# Mutating a minibinder against a DUF5655 domain-containing protein

A helical methionine, with a phenylalanine and a glycine nearby, offers a nonpolar resting place on the target, a DUF5655 domain-containing protein. The binder is a helical miniprotein of 74 residues.

Target sequence: MDVDAATQTMIDNLPAKTGKPLDEWFAVLDAAGLDKHGQAVVFLKTEHGMSHGFANLVVTLHRRRSAGTSSDADLVAAQYTGAKAALRPICDRLLAEAEALGADVEVAPKKTGVSLRRSKQFALVEAPSAKRIQLGLNLRGVAATERLRSMSGMCTHRVDLTSVNDVDDEVQGWLRAAYDLA

Starting binder: SDEEFNKELIELASMSDEELLRFLKRMKREARRGERGSRRARMMLRIFLIMYQLFQFNEELEEELEEVIEELEQ

Co-folded model of the target and the binder:
């Protein structure tokens, strides 16, 4: 099941789990007028007894609705707000390096990451916390190292990056290799 | 199945921060004992990856979720 299907499942369960459908929660947030994502989440949790998962969903969708239809640039920008803003230069550098690999590279921003694709995904740029960028790479048959760690799921390997300087010759080489295999 | 996946997703999304933390710690212990190749363990990994992508967690929960994902992936 993908992220969009999971999102819809949670939306469908809002009335049963929280007492209101999504649009009524949007009205509650509109009336509260809270500017920050974290403030709105705390508000829903404390004033309305909502769980963290549902509160996070409602606030995320409310802010997306208020922003209107998102462009690719807006989707990336939304991932790098607040404490995560400091990580944005790393993301920008990775996207630039990936685009330099070939004219057939597609940069496909998603809700919580940026997929880098040819015929299929070869890398995934995520900021799972404010501590680091996680660069997922599809490198079938490549041995893991201390830095290039094995994983399962959407990618075969991952590299954690904490500064722009971490986007070095090794990372560029791994991006090239993943691109070549795609 | 999709029904089982949706049920687990909703149960996890309905947990308080404390409940979720206890659940993640239990899942981590089970994974370290080798409880990571089962159909349920694979389903939970998929759910955790989705939650990790969608939600902001406090630092403690985020760290625990990262660790559980890593254990289930090994």
């Amino acid at each position: 099941m993908d992220v969009d299907a999971a999102t819809q499942t949670m939306i469908d369960n809002l009335p049963a789990k929280t007492g209101k459908p999504l649009d009524e929660w949007f009205a509650v947030l509109d009336a509260a007028g809270l500017d920050k994502h974290g403030q709105a989440v705390v508000f829903l949790k404390t004033e309305h007894g909502m769980s963290h998962g549902f509160a996070n969903l409602v606030v995320t969708l409310h802010r997306r609705r208020s922003a209107g239809t998102s462009s690719d640039a807006d989707l990336v920008a939304a991932q790098y707000t607040g404490a995560k803003a400091a990580l944005r230069p790393i993301c920008d550098r990775l996207l630039a390096e990936a685009e330099a690999l070939g004219a057939d590279v597609e940069v496909a921003p998603k809700k919580t990451g940026v997929s880098l694709r040819r015929s299929k995904q070869f890398a995934l740029v995520e900021a799972p916390s404010a501590k680091r960028i996680q660069l997922g790479l599809n490198l079938r048959g490549v041995a893991a190292t201390e830095r290039l760690r094995s994983m399962s799921g959407m990618c075969t390997h991952r590299v954690d990056l904490t500064s722009v300087n971490d986007v070095d010759d090794e990372v560029q080489g791994w991006l090239r290799a993943a691109y070549d295999l795609a | 199945s999709d029904e089982e996946f949706n049920k687990e997703l909703i149960e996890l999304a309905s947990m308080s921060d404390e409940e979720l933390l206890r659940f993640l710690k239990r899942m981590k212990r089970e994974a370290r004992r080798g409880e990571r190749g089962s159909r349920r363990a694979r389903m939970m990994l998929r759910i955790f990856l989705i939650m990790y992508q969608l939600f902001q967690f406090n630092e403690e929960l985020e760290e625990e979720l990262e660790e559980v994902i890593e254990e289930l992936e090994q």

Every structure and binding outcome here comes from computation rather than experiment. Each step mutates the running best, and residues belong to the binder unless marked as the target's.

## Step 1: Asn6 to Asp, Arg46 to Glu, Glu62 to Ala

Initially, Asn6 rests against target Thr9, Arg46 grazes target Met1, and Glu62 has no lasting target contact. The variant is predicted to bind worse and is dropped. It finds no reliable placement, so contacts cannot explain the loss.

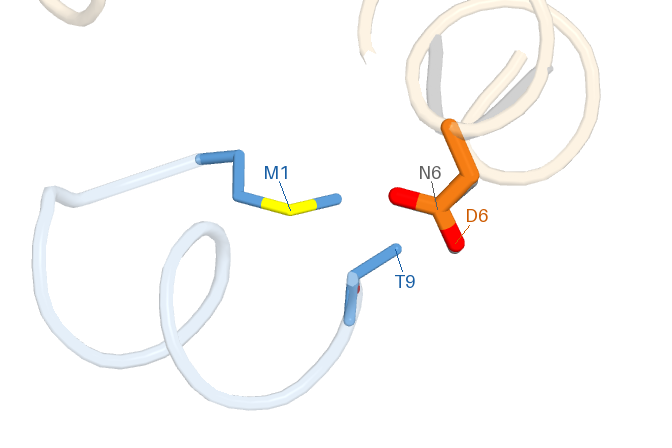
Asn6 to Asp, overlaid on the earlier pose, with the old side chain gray, the new one orange, and target Met1 and Thr9 blue. Throughout, dashed lines are the polar contacts of just the one model drawn; the text goes by what most predictions agree on, which may be fewer bonds.

## Step 2: Leu49 to Gln, Phe55 to Leu, Phe57 to Tyr

Leu49 touches target Gly153, Phe55 covers target Met10, Gly53 and Asn56, and Phe57 meets target His52. The predicted effect is positive, and all three mutations are kept. In a shifted pose, Gln49 leaves the target, Leu55 retains target Gly53 and Asn56, and Tyr57 stays against target His52. Arg46 gains a hydrogen bond to the backbone of target Met1, so repositioning may contribute.

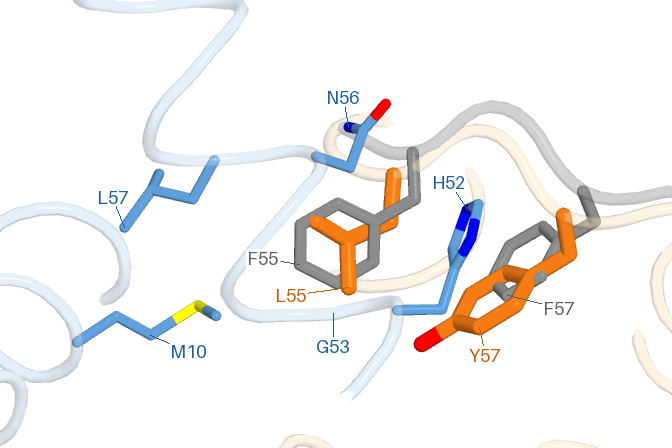
Phe55 to Leu and Phe57 to Tyr beside target Met10, His52, Gly53 and Asn56.

## Step 3: Ile10 to Tyr, Gln56 to Tyr

Ile10, in the first helix, nestles among target Thr9, Met10, Asn13, Lys17 and Phe54, while loop residue Gln56 makes a backbone hydrogen bond to target His52. Predicted to bind far worse, the pair is rejected. No dependable pose emerges; tyrosine may be too bulky for the space isoleucine fills.

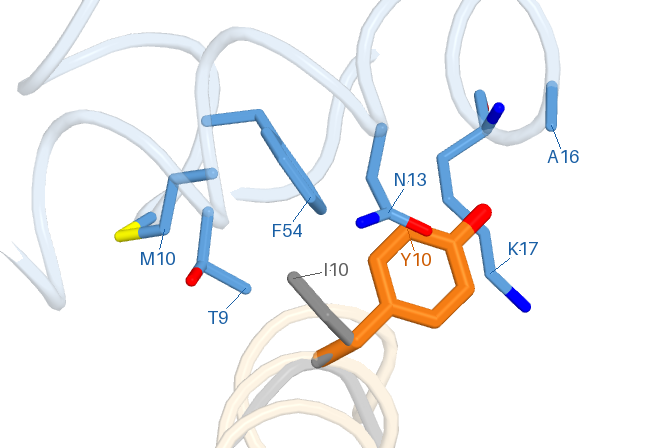
Ile10 to Tyr, overlaid on the earlier pose, among target Thr9, Met10, Asn13 and Phe54.

## Step 4: Ile10 to Tyr, Asp17 to Gln

Ile10 occupies the same niche, and Asp17, in the second helix, forms a salt bridge with target Lys45. The predicted effect is strongly negative, so the running best stands. The pose is again uncertain. Tyr10, shared with the previous step, is the likeliest cause, although it is never tested alone.

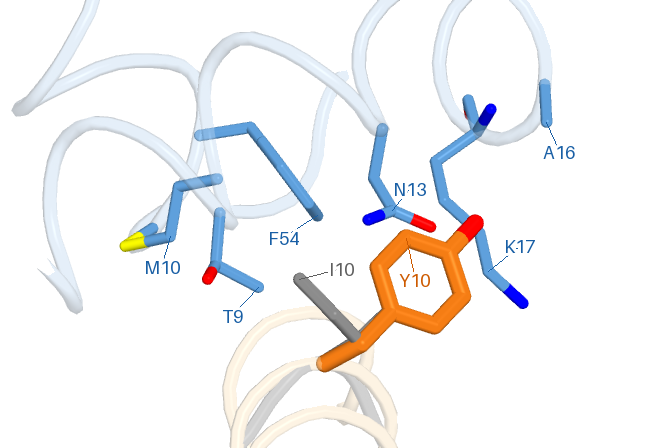
Ile10 to Tyr, superimposed on the earlier pose, near target Met10, Lys17 and Phe54.

## Step 5: Asp2 to Met, Asp17 to Leu

Asp2 lies against target Met1, and Asp17 pairs with target Lys45. Predicted binding is about the same, and neither mutation is kept. The salt bridge disappears, but the binder shifts, bringing Leu9 onto target Met10 and giving Leu54 a backbone hydrogen bond to target Asn56. These gains may offset the losses.

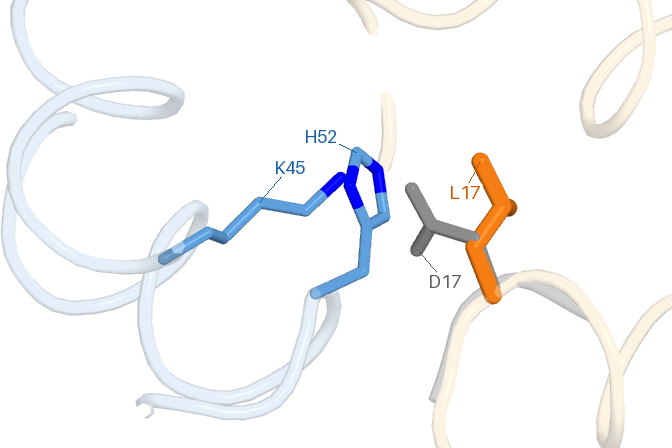
Asp17 to Leu beside target Lys45 and His52.

## Step 6: Leu55 to Phe, Gln56 to Gly, Tyr57 to Phe

Leu55 ends the third helix against target Gly53 and Asn56; Gln56 and Tyr57 engage target His52. The predicted effect is neutral, leaving the running best in place. Phe55 reaches target Met10, while Phe57 and Gly56 both hold on to target His52. The backbone hydrogen bond at position 56 apparently needs no side chain.

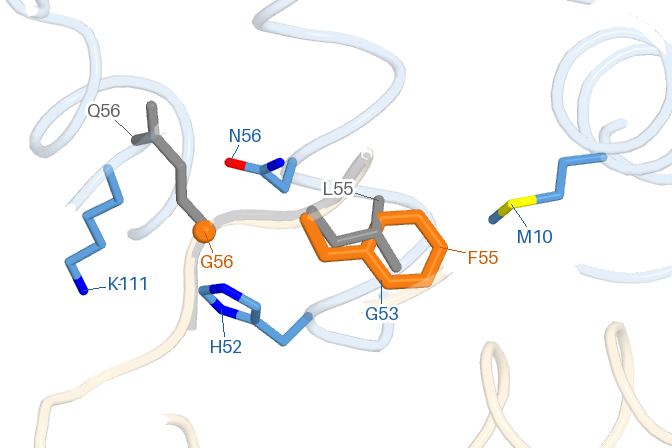
Leu55 to Phe and Gln56 to Gly near target Met10, His52, Gly53 and Asn56.

## Step 7: Leu9 to Val, Leu55 to Tyr

Leu9 leans on target Ala6 and Thr9, and Leu55 on target Gly53 and Asn56. This variant is predicted to bind worse and is set aside. It has no trustworthy pose. Valine may reach too little of the target helix, or tyrosine's hydroxyl may fit poorly where phenylalanine is tolerated.

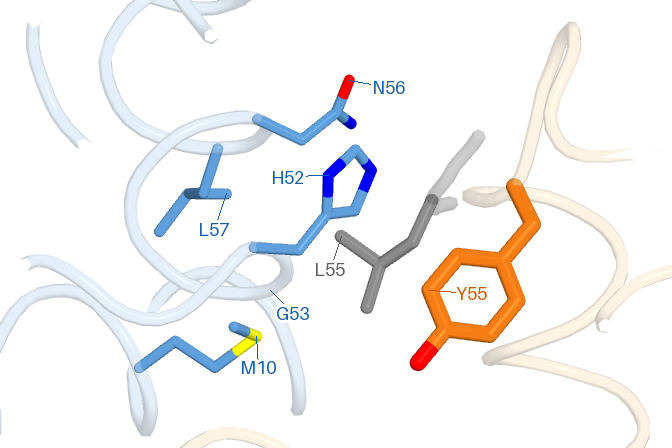
Leu55 to Tyr, overlaid on the earlier pose, near target Met10, Gly53 and Asn56.

## Step 8: Ser16 to Gln, Arg46 to Gln

Loop residue Ser16 has no stable target partner, whereas Arg46 hydrogen-bonds to the backbone of target Met1. Together the mutations are predicted to improve binding, and both carry forward. Gln46 gives up that bond, and Gln16 brushes target Gly49, Met50 and Ser51. Its longer reach may help, though such light contacts are a thin explanation.

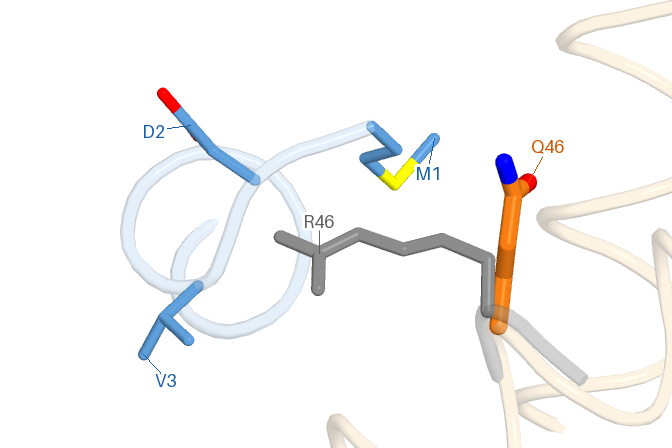
Arg46 to Gln beside target Met1, Asp2 and Val3.

## Step 9: Ala13 to Val, Tyr57 to Arg

Ala13 touches target Met10 and Phe54 and makes a backbone hydrogen bond to target Ser51; Tyr57 lies against target His52. The predicted effect is negative, and the pair is discarded. Val13 preserves alanine's contacts, but Arg57 leaves target His52 to hydrogen-bond with target His37. Losing the aromatic contact plausibly costs more than that bond returns.

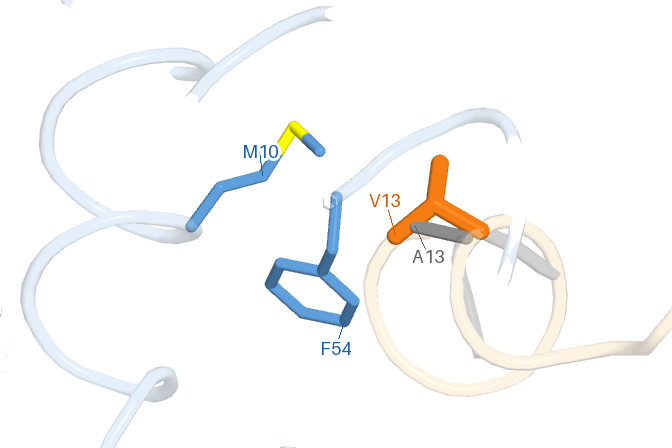
Ala13 to Val against target Met10 and Phe54.

## Step 10: Asp2 to Glu, Gln56 to Asp

Asp2 only skims target Met1, and Gln56 has its backbone bond to target His52. The variant is predicted to bind better and becomes the running best. The longer Glu2 settles against target Met1, while Asp56 keeps the bond and meets target Lys111. Closer packing or charge attraction could account for the gain.

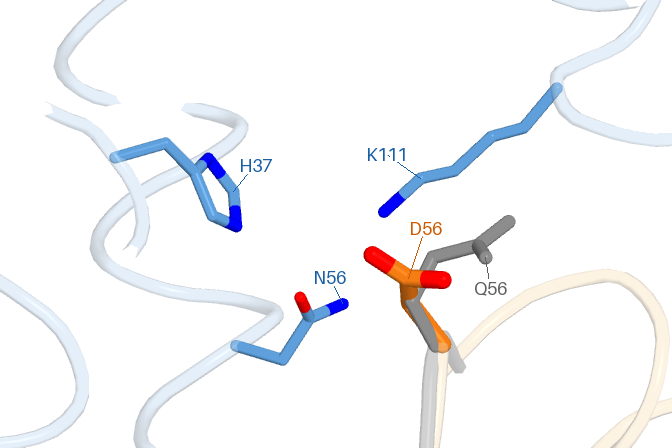
Gln56 to Asp near target His37, Asn56 and Lys111.

## Step 11: Asn6 to Lys, Ser14 to Glu

Asn6 hydrogen-bonds to target Thr9, and Ser14 lightly touches target Lys17, Ser51 and Phe54. Predicted binding hardly changes, so neither mutation is retained. Glu14 forms a salt bridge with target Lys17, while Lys6 touches target Met1 and Thr9 without the hydrogen bond. The changes may cancel, or each may matter little.

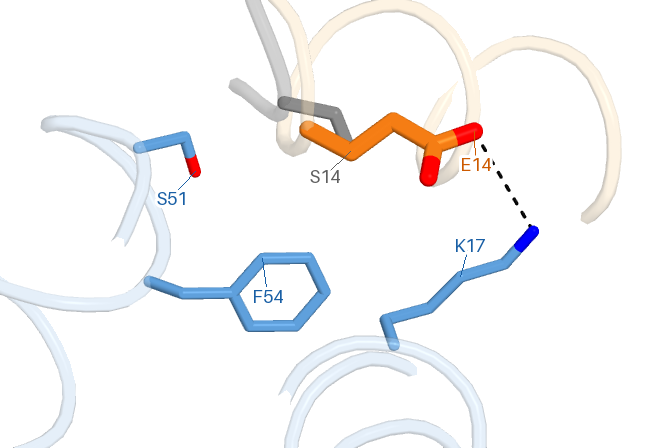
Ser14 to Glu beside target Lys17, Ser51 and Phe54.

## Step 12: Ala13 to Val, Asn58 to Pro

Ala13 still sits on target Met10 and Phe54; loop residue Asn58 makes no persistent target contact. With a positive predicted effect, both mutations join the running best. Val13 additionally reaches target Gly53, and Pro58 joins Tyr57 against target His52. Valine may fill the nonpolar patch more fully, and proline may stiffen the loop.

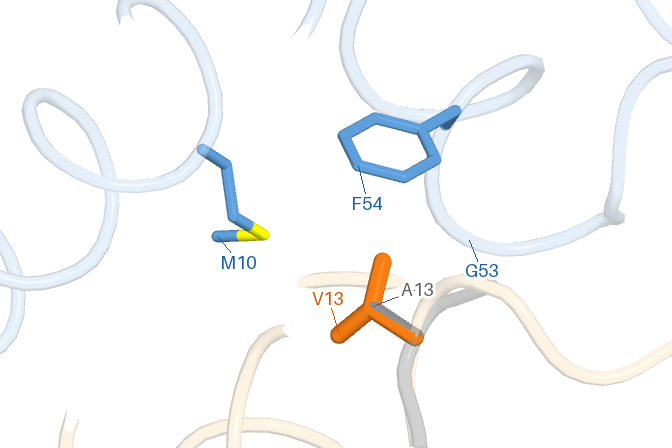
Ala13 to Val among target Met10, Gly53 and Phe54.

## Step 13: Leu9 to Ile, Tyr57 to Arg

Leu9 contacts target Ala6, and Tyr57 target His52. This design is predicted to bind far worse and is dropped. The binder shifts: Ile9 moves to target Met10, Arg57 finds no steady partner, and Leu55 loses backbone hydrogen bonds to target His52 and Asn56. Arginine is again suspect, though isoleucine's branching near the backbone may also disturb the fit.

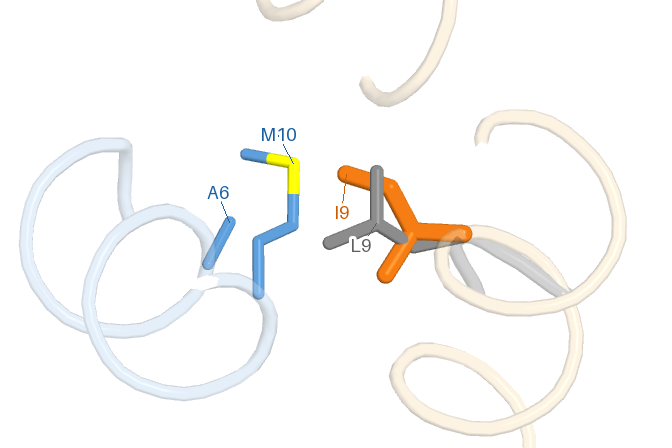
Leu9 to Ile beside target Ala6 and Met10.

## Step 14: Leu9 to Val, Val13 to Ser, Asp17 to Gln

Leu9 meets target Ala6, Val13 covers target Met10, Gly53 and Phe54, and Asp17 pairs with target Lys45. A large negative effect is predicted, and the running best is unchanged. No convincing pose remains, perhaps because nonpolar surface and a charge pair are removed together.

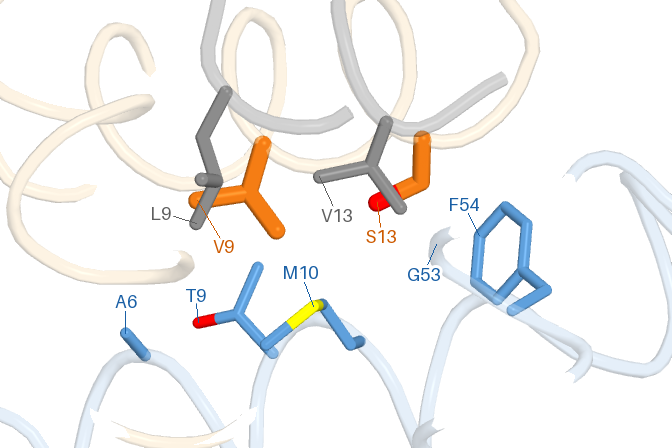
Val13 to Ser and Leu9 to Val, overlaid on the earlier pose, near target Ala6, Met10 and Phe54.

## Step 15: Asn6 to Asp, Leu55 to Phe, Tyr57 to Phe

Asn6 touches target Thr9, Leu55 target Met10 and Gly53, and Tyr57 target His52. The combination is predicted to bind far worse and is rejected. In a shifted pose, Phe55 extends to target Leu57 but lacks leucine's backbone bonds to target His52 and Asn56. Both phenylalanines are tolerated in step 6, so suspicion falls on Asp6, shared with step 1, or on their changed surroundings.

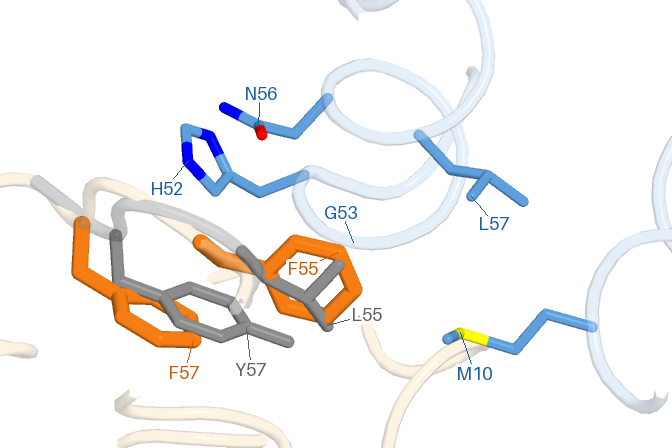
Leu55 to Phe and Tyr57 to Phe near target Met10, His52, Asn56 and Leu57.

## Step 16: Asn6 to Glu, Leu55 to Val

Asn6 again starts against target Thr9, and Leu55 against target Met10 and Gly53. The variant is predicted to bind about equally well and is not adopted. Glu6 adds contact with target Met1. Val55 loses target Met10 and leucine's backbone bonds, but a new backbone bond from Asp56 to target Asn56 may compensate. Negative charge at position 6 thus seems tolerable in itself.

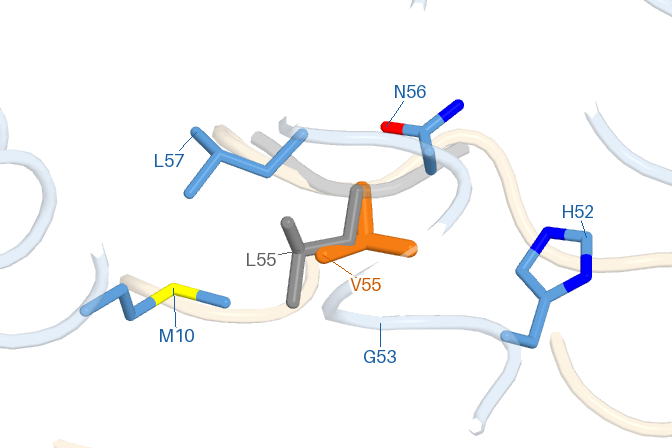
Leu55 to Val beside target Met10, His52, Gly53 and Asn56.

## The final design

The overall best comes from step 12 and includes the mutations of steps 2, 8 and 10. Its interface is confidently modelled, and it is predicted to bind far better than the start.

Final binder: SEEEFNKELIELVSMQDEELLRFLKRMKREARRGERGSRRARMMLQIFQIMYQLLDYPEELEEELEEVIEELEQ

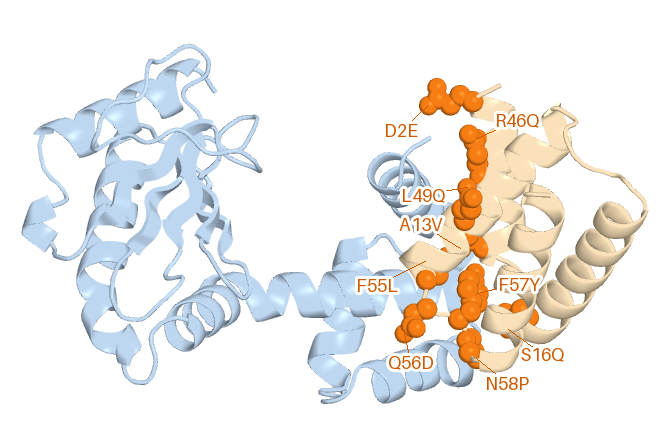
The final complex, with the target pale blue, the binder pale orange, and side chains that differ from the start as orange spheres.

## What this target wants

The predictions favor aliphatic side chains around target Met10: Ile10 and Val13 from the first helix, and Leu54 and Leu55 from the third, with Leu9 and Ile50 covering target Ala6. At target His52 they favor an aromatic residue at position 57, accompanied by Pro58. Backbone hydrogen bonds at positions 13, 55 and 56 secure this arrangement. At the polar edge, Gln16 bonds to the backbone of target Gly49, and Asp17 makes an apparently replaceable salt bridge with target Lys45.

The predictions disfavor designs with Tyr10, Arg57, Asp6, Gln17, or valine or isoleucine at position 9 and, on thinner evidence, Ser13 or Tyr55. Each appears only alongside other mutations, so these warnings remain inferences.